Interface edits in a minibinder against a universal stress protein

The target is a universal stress protein from the Rhizobium/Agrobacterium group.

Target sequence: MYRTIICGIGMGPRQTASRLLRRAVALMDEGGSIVVMHVIENIPRRHLTELPEEFETTAIVDAERKLASLCKELGIPAMIEVRIGVAASLLVSVAREKSADLILVSSHVTDITDYVFSSIVDKVVRHAGCSVLIDRRPDHPWEGSASPAEDAAVF

Starting binder sequence: MARRRRSRRSEEERRRLRRYFERFSEEVFRKIDKIPLTREEKEYFRYLREEYKRVRDMDDEFDMYNYMYWLRAFRNYVKQQAERRRRQ

Modelled complex:
Amino acid sequence: MYRTIICGIGMGPRQTASRLLRRAVALMDEGGSIVVMHVIENIPRRHLTELPEEFETTAIVDAERKLASLCKELGIPAMIEVRIGVAASLLVSVAREKSADLILVSSHVTDITDYVFSSIVDKVVRHAGCSVLIDRRPDHPWEGSASPAEDAAVF
Amino acid sequence: MARRRRSRRSEEERRRLRRYFERFSEEVFRKIDKIPLTREEKEYFRYLREEYKRVRDMDDEFDMYNYMYWLRAFRNYVKQQAERRRRQ
């Protein structure tokens, strides 16, 4: 069991995030803590400097609100960390800062015969100073999503 | 060089994601169209509409999710700014 778990929530469907968070709860020691972390990267253009700094702040606050809403819906108490930067580097550095003993991330690769990992997951595994668990979703693809509206993705 | 990811399941997932991406983006575009924008905001929105076409054609999962994230963030930002201007 683990005392401090970093749960890295990336882009993707709510189902993947919910599954990862439930896994974190199942692996947590009594009195342990979960840090739900999302990294905002790939800001589209340096022309973002032409919009006020408030645009980036709005993106951070919105992501924090969506993660808080997800955690509340699942009944999972967690600290929320949203950062702007390079996802793999920040996941590793926040895990070190928090003295985490587990980093939980998911992979979007669904074909069991295809061992391709995402670039972020690969770098986290290579550089983490603690255990890393890669949660692979089952072979239940996106067919369950009926609406393009607000529920297909966390963000 | 033009080698594809091997999985048939991965290809089906990308097609479904593209349909979702298009519906989500078009809905958000319609919402932004109803918001009074400054000149700078209109210029950035024009950029986002052009970027939409590139992301759709690239057929990359991460790029599509990342684009949808920033498009939604932009809509929330301009909505807040328009509300603040109305209250002055």

All structures and effects described here come from computation, not from experiment.

Step 1, R8G/Q80R, is predicted to be neutral. On binder helix 3, Arg80 trades a marginal contact with target Thr58 for a salt bridge to Asp62, but lies near the target's Arg65, whose like charge may cancel the gain. Binder loop position 8 contributes little in either form. The starting design remains the running best.

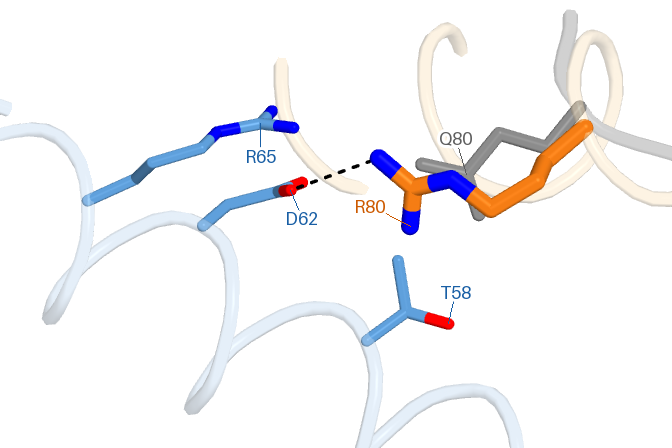
Q80R beside target Thr58, Asp62 and Arg65, with the old side chain gray, the new one orange and target residues blue. Only one of the repeated predictions is pictured each time, with dashes for its possible hydrogen bonds; only those that persist from model to model count as bonds in the text.

Step 2, E13W, leaves the modelled interaction about the same. This helix 1 position gives up a salt bridge to target Arg137 and lays its new ring against Pro13, Pro141 and Glu143. The exchange appears even, and the edit is not kept.

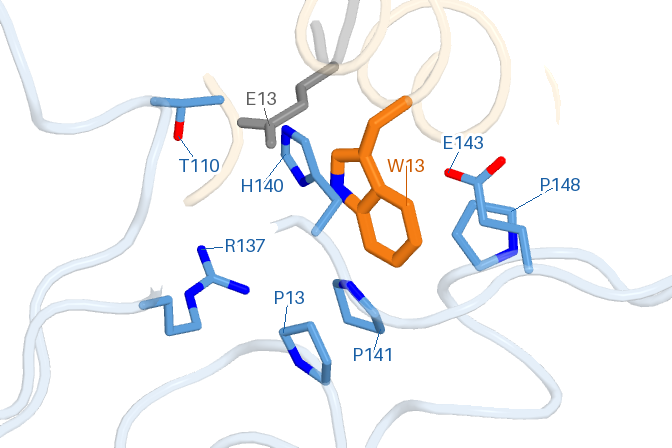
E13W among target residues including Pro13, Arg137, Pro141 and Glu143.

In step 3, R9Y/E51Y is predicted to bind more tightly. On binder helix 2, Glu51 has no lasting partner, whereas Tyr51 rests on target Pro44, a common pairing of aromatic ring and proline. The binder's loop residue Tyr9 only grazes target Trp142. Tyr51 is a plausible contributor, but the edits are not separated and the binder shifts. Both enter the running best.

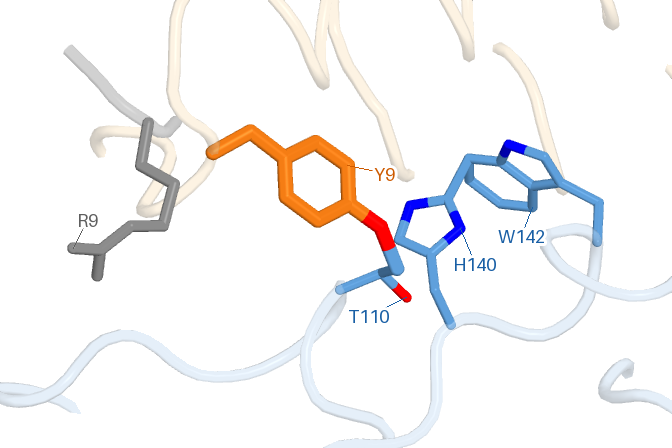
R9Y near target Thr110, His140 and Trp142, with the old binder superposed on the new pose.

Step 4, L48Y/Y77G/Q81G, is computed to be highly unfavorable and is discarded. The variant cannot be placed reliably. In the running best, binder Leu48 meets target Pro44, and binder Tyr77 covers target Pro52, Glu53, Phe55 and Thr58. The glycines remove that cover and may loosen helix 3, though crowding by Tyr48 could also matter.

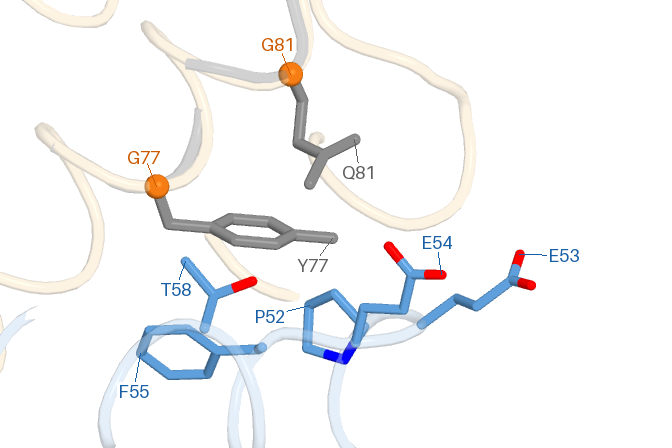
Y77G/Q81G overlaid on the earlier pose, beside target Pro52 to Phe55 and Thr58.

Step 5, L48R/Y69I, is far less likely to bind, by the model, and is also dropped. No dependable arrangement emerges. A charge replaces the leucine facing target Pro44, and helix 3 loses a tyrosine that touches target Met11 and Phe155 and hydrogen-bonds to His38. Either change could be responsible.

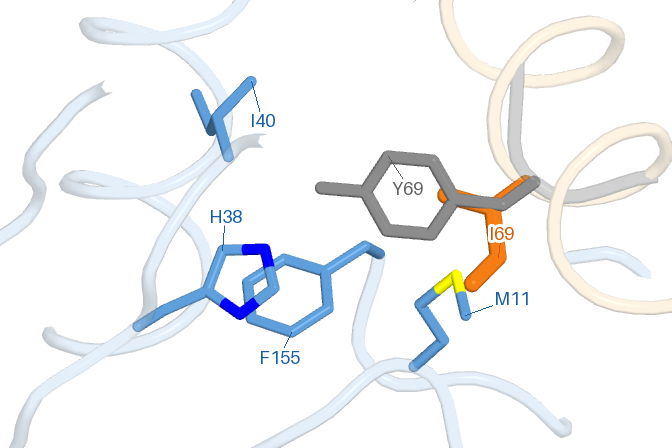
Y69I overlaid on the earlier pose, with target Met11, His38, Ile40 and Phe155.

With F24Q/Q80N in step 6, the modelled interaction gets much weaker. Helix 1 loses the nonpolar contact of its Phe24 with target Pro148. Binder Asn80, one carbon shorter than glutamine, apparently cannot maintain the hydrogen bond to target Asp62. Both losses may count, and neither edit is retained.

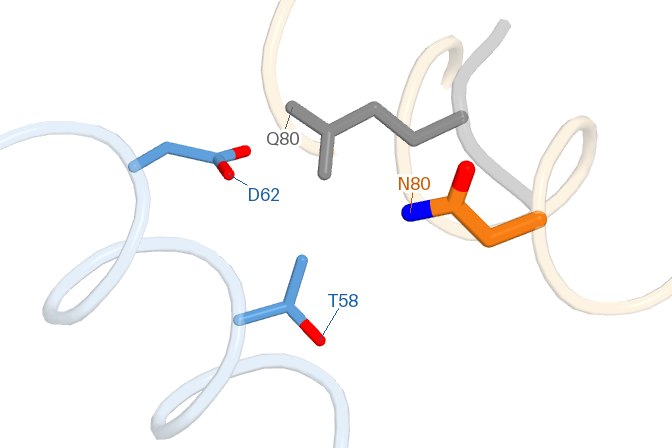
Q80N beside target Thr58 and Asp62.

Step 7, R8Y/R84L, is predicted to be strongly deleterious. Two salt bridges disappear, from binder Arg8 to target Asp114 and from binder Arg84, on helix 3, to target Glu54. The new leucine finds no partner, and the tyrosine's contacts with target Phe117 and Ser118 seem insufficient compensation. The running best stands.

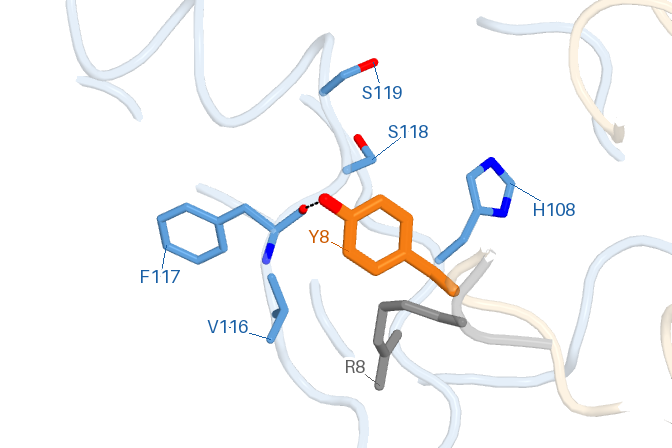
R8Y near target His108 and Val116 to Ser119, with the old binder superposed on the new pose.

Step 8, E61D, is computed to be unfavorable and is set aside. On binder helix 3, Glu61 only brushes target Thr110, and the shorter aspartate has no steady partner. The binder shifts, but the contacts do not explain the result.

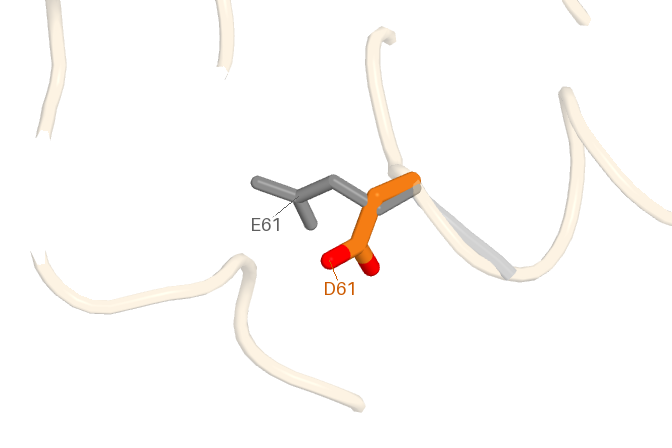
E61D with the old binder superposed on the new pose and no target residue near enough to draw.

In step 9, Y44M/R72H is predicted to bind more weakly. On binder helix 2, Met44 keeps target Pro52 and Phe55 but loses Leu51 and the tyrosine's hydrogen bond to the Pro44 backbone. Binder position 72 moves from target Glu150 to Phe155, while binder Tyr47 lets go of target Pro44 and Arg45. A looser hold on this loop may contribute, and both edits are dropped.

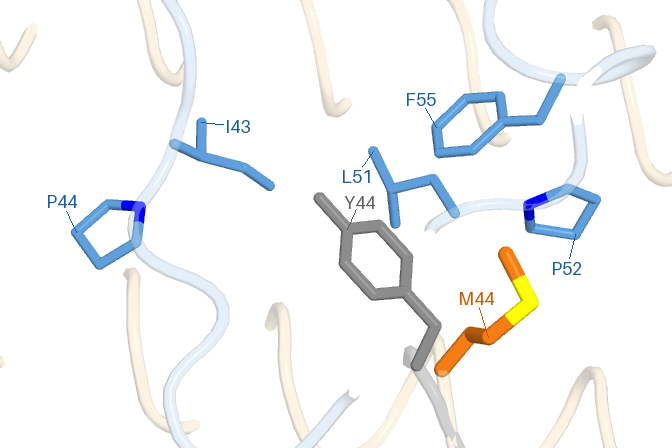
Y44M with target Ile43, Pro44, Leu51, Pro52 and Phe55.

With Y44I alone in step 10, the modelled interaction gets much stronger. Isoleucine also gives up the backbone hydrogen bond, which therefore looks dispensable, and settles against target Leu48 and Pro52. Binder Tyr47 now reaches target Leu48 and the Pro44 backbone. A compact, branched side chain probably fits this nonpolar part of the loop better. Ile44 joins the running best.

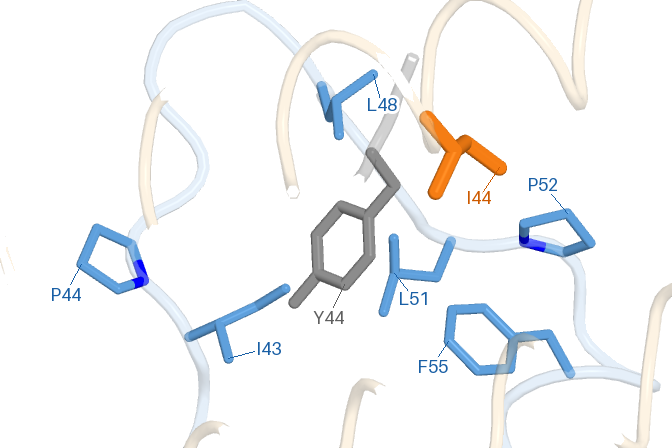
Y44I among target residues including Pro44, Leu48, Pro52 and Phe55.

Step 11, Y47R/R72E, is much less likely to bind, by the model. Binder Tyr47 lies against target Ile43, Pro44 and Leu48, whereas arginine only skims the loop. Binder Glu72 removes a like-charge pairing with target Lys66, yet forms no salt bridge and loses the hydrogen bond to the target's Phe155 backbone. Either loss could matter, and the pair is rejected.

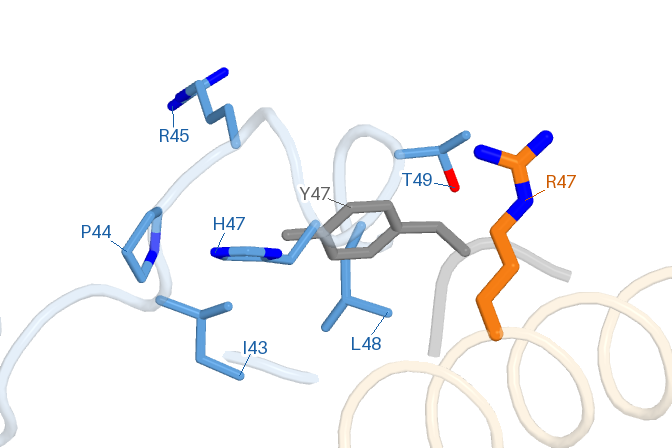
Y47R beside target Ile43 to Arg45 and His47 to Thr49.

Step 12, Y47R/R54D/Y69V, is predicted to be beneficial. On binder helix 2, Asp54 replaces a like-charge pairing with target Arg46 by a salt bridge and also hydrogen-bonds to target His47. Binder Arg47 now sits against target His47 and Leu48. Binder Val69 keeps target Met11 and Ile40 while giving up the tyrosine's wider reach. The charge reversal is an attractive explanation, although no variant isolates it. All three edits enter the running best.

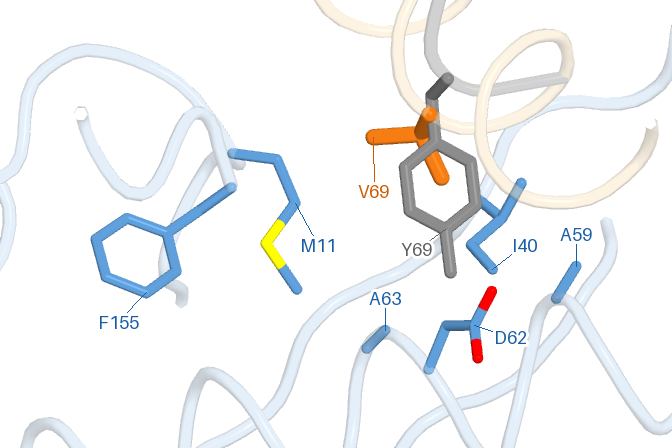
Y69V among target residues including Met11, Ile40, Ala59 and Phe155.

Step 13, M58E/Q80R, is computed to make little difference and is not kept. Binder loop position 58 has no stable target contact before or after. Binder Arg80 gains a hydrogen bond to target Thr58 as binder Gln81 loses one to target Glu54, perhaps an even trade.

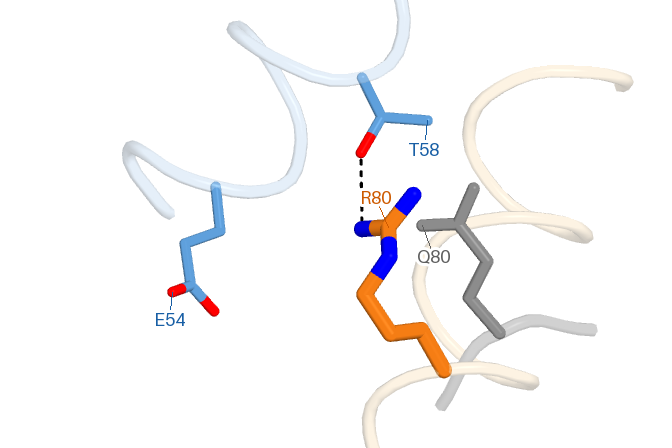
Q80R beside target Glu54 and Thr58.

Step 14, M1L/K31N/Y77I, is predicted to be severely deleterious, with no trustworthy placement, and is discarded. In the running best, binder Met1 and Lys31 have little or no target contact, whereas Tyr77 spans target Pro52, Glu54, Phe55 and Thr58. Loss of this ring is the likeliest cause, consistent with step 4, though it is never tested alone.

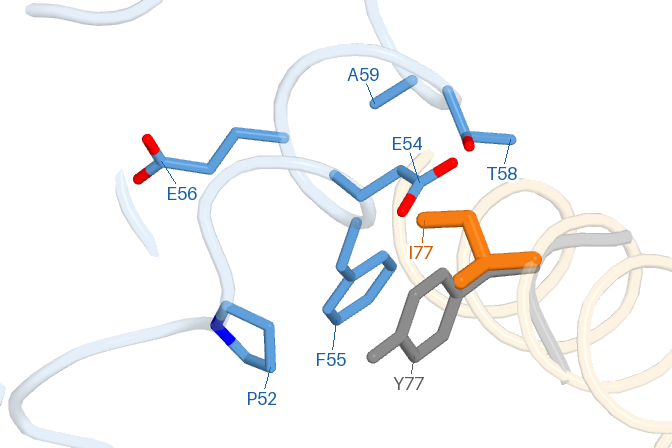
Y77I overlaid on the earlier pose, with target residues including Pro52, Glu54, Phe55 and Thr58.

In step 15, R16K/E40Y/A73L is predicted to bind far more weakly and is not adopted. Binder Lys16 stays peripheral, and binder Tyr40 engages target Pro52 and the Glu50 backbone. Binder Ala73 sits against target Thr58 and Ala59, while leucine reaches Ile40 and Ala59. Its bulk may displace helix 3, and contacts with target His108, Trp142 and Ala149 are lost elsewhere, but the cause is not isolated.

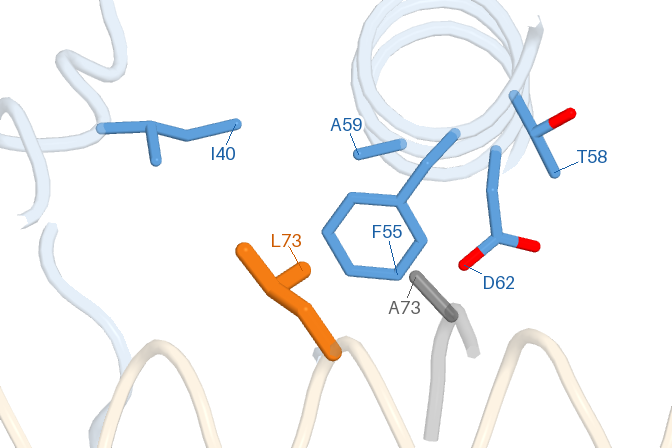
A73L with target Ile40, Phe55, Thr58, Ala59 and Asp62.

The overall best is the step 12 design, R9Y/Y44I/Y47R/E51Y/R54D/Y69V, which is predicted to bind far more tightly than the start, with a confidently modelled interface.

Final binder sequence: MARRRRSRYSEEERRRLRRYFERFSEEVFRKIDKIPLTREEKEIFRRLREYYKDVRDMDDEFDMYNYMVWLRAFRNYVKQQAERRRRQ

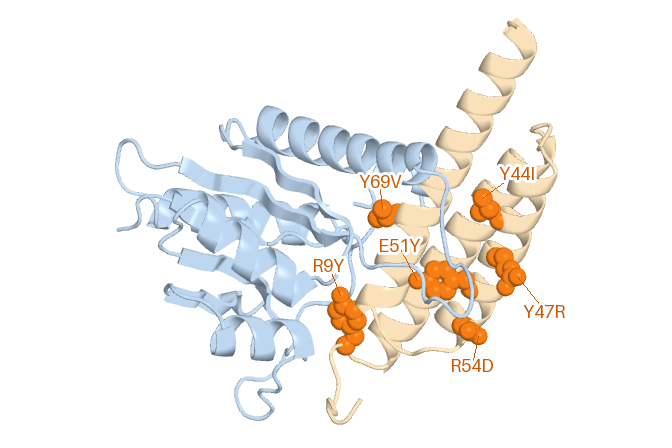
The final complex, with the target pale blue, the binder pale orange and side chains that differ from the start as orange spheres.

The predictions favor a binder whose helix 2 follows the target loop from Ile43 to Pro52. The best-supported choice is a compact, branched hydrophobic residue at binder position 44. Combined edits also support an aromatic ring at 51, against target Pro44, and an acid at 54, facing target Arg46 and His47.

On helix 3, binder Tyr65, Trp70, Phe74 and Tyr77 cover nonpolar target surface around Met11, Ile40 and Phe55, although among these only Tyr77 is probed by edits. Valine appears sufficient at binder position 69. Binder Asn76, Gln81 and Arg84 supply polar or positive partners for target Asp62 and Glu54. On the evidence of combined edits, the predictions argue against removing the binder's rings at 24 and 77, enlarging Ala73, replacing Arg72, or giving up Arg8 and Arg84 together. Shortening binder Glu61 is disfavored even by itself.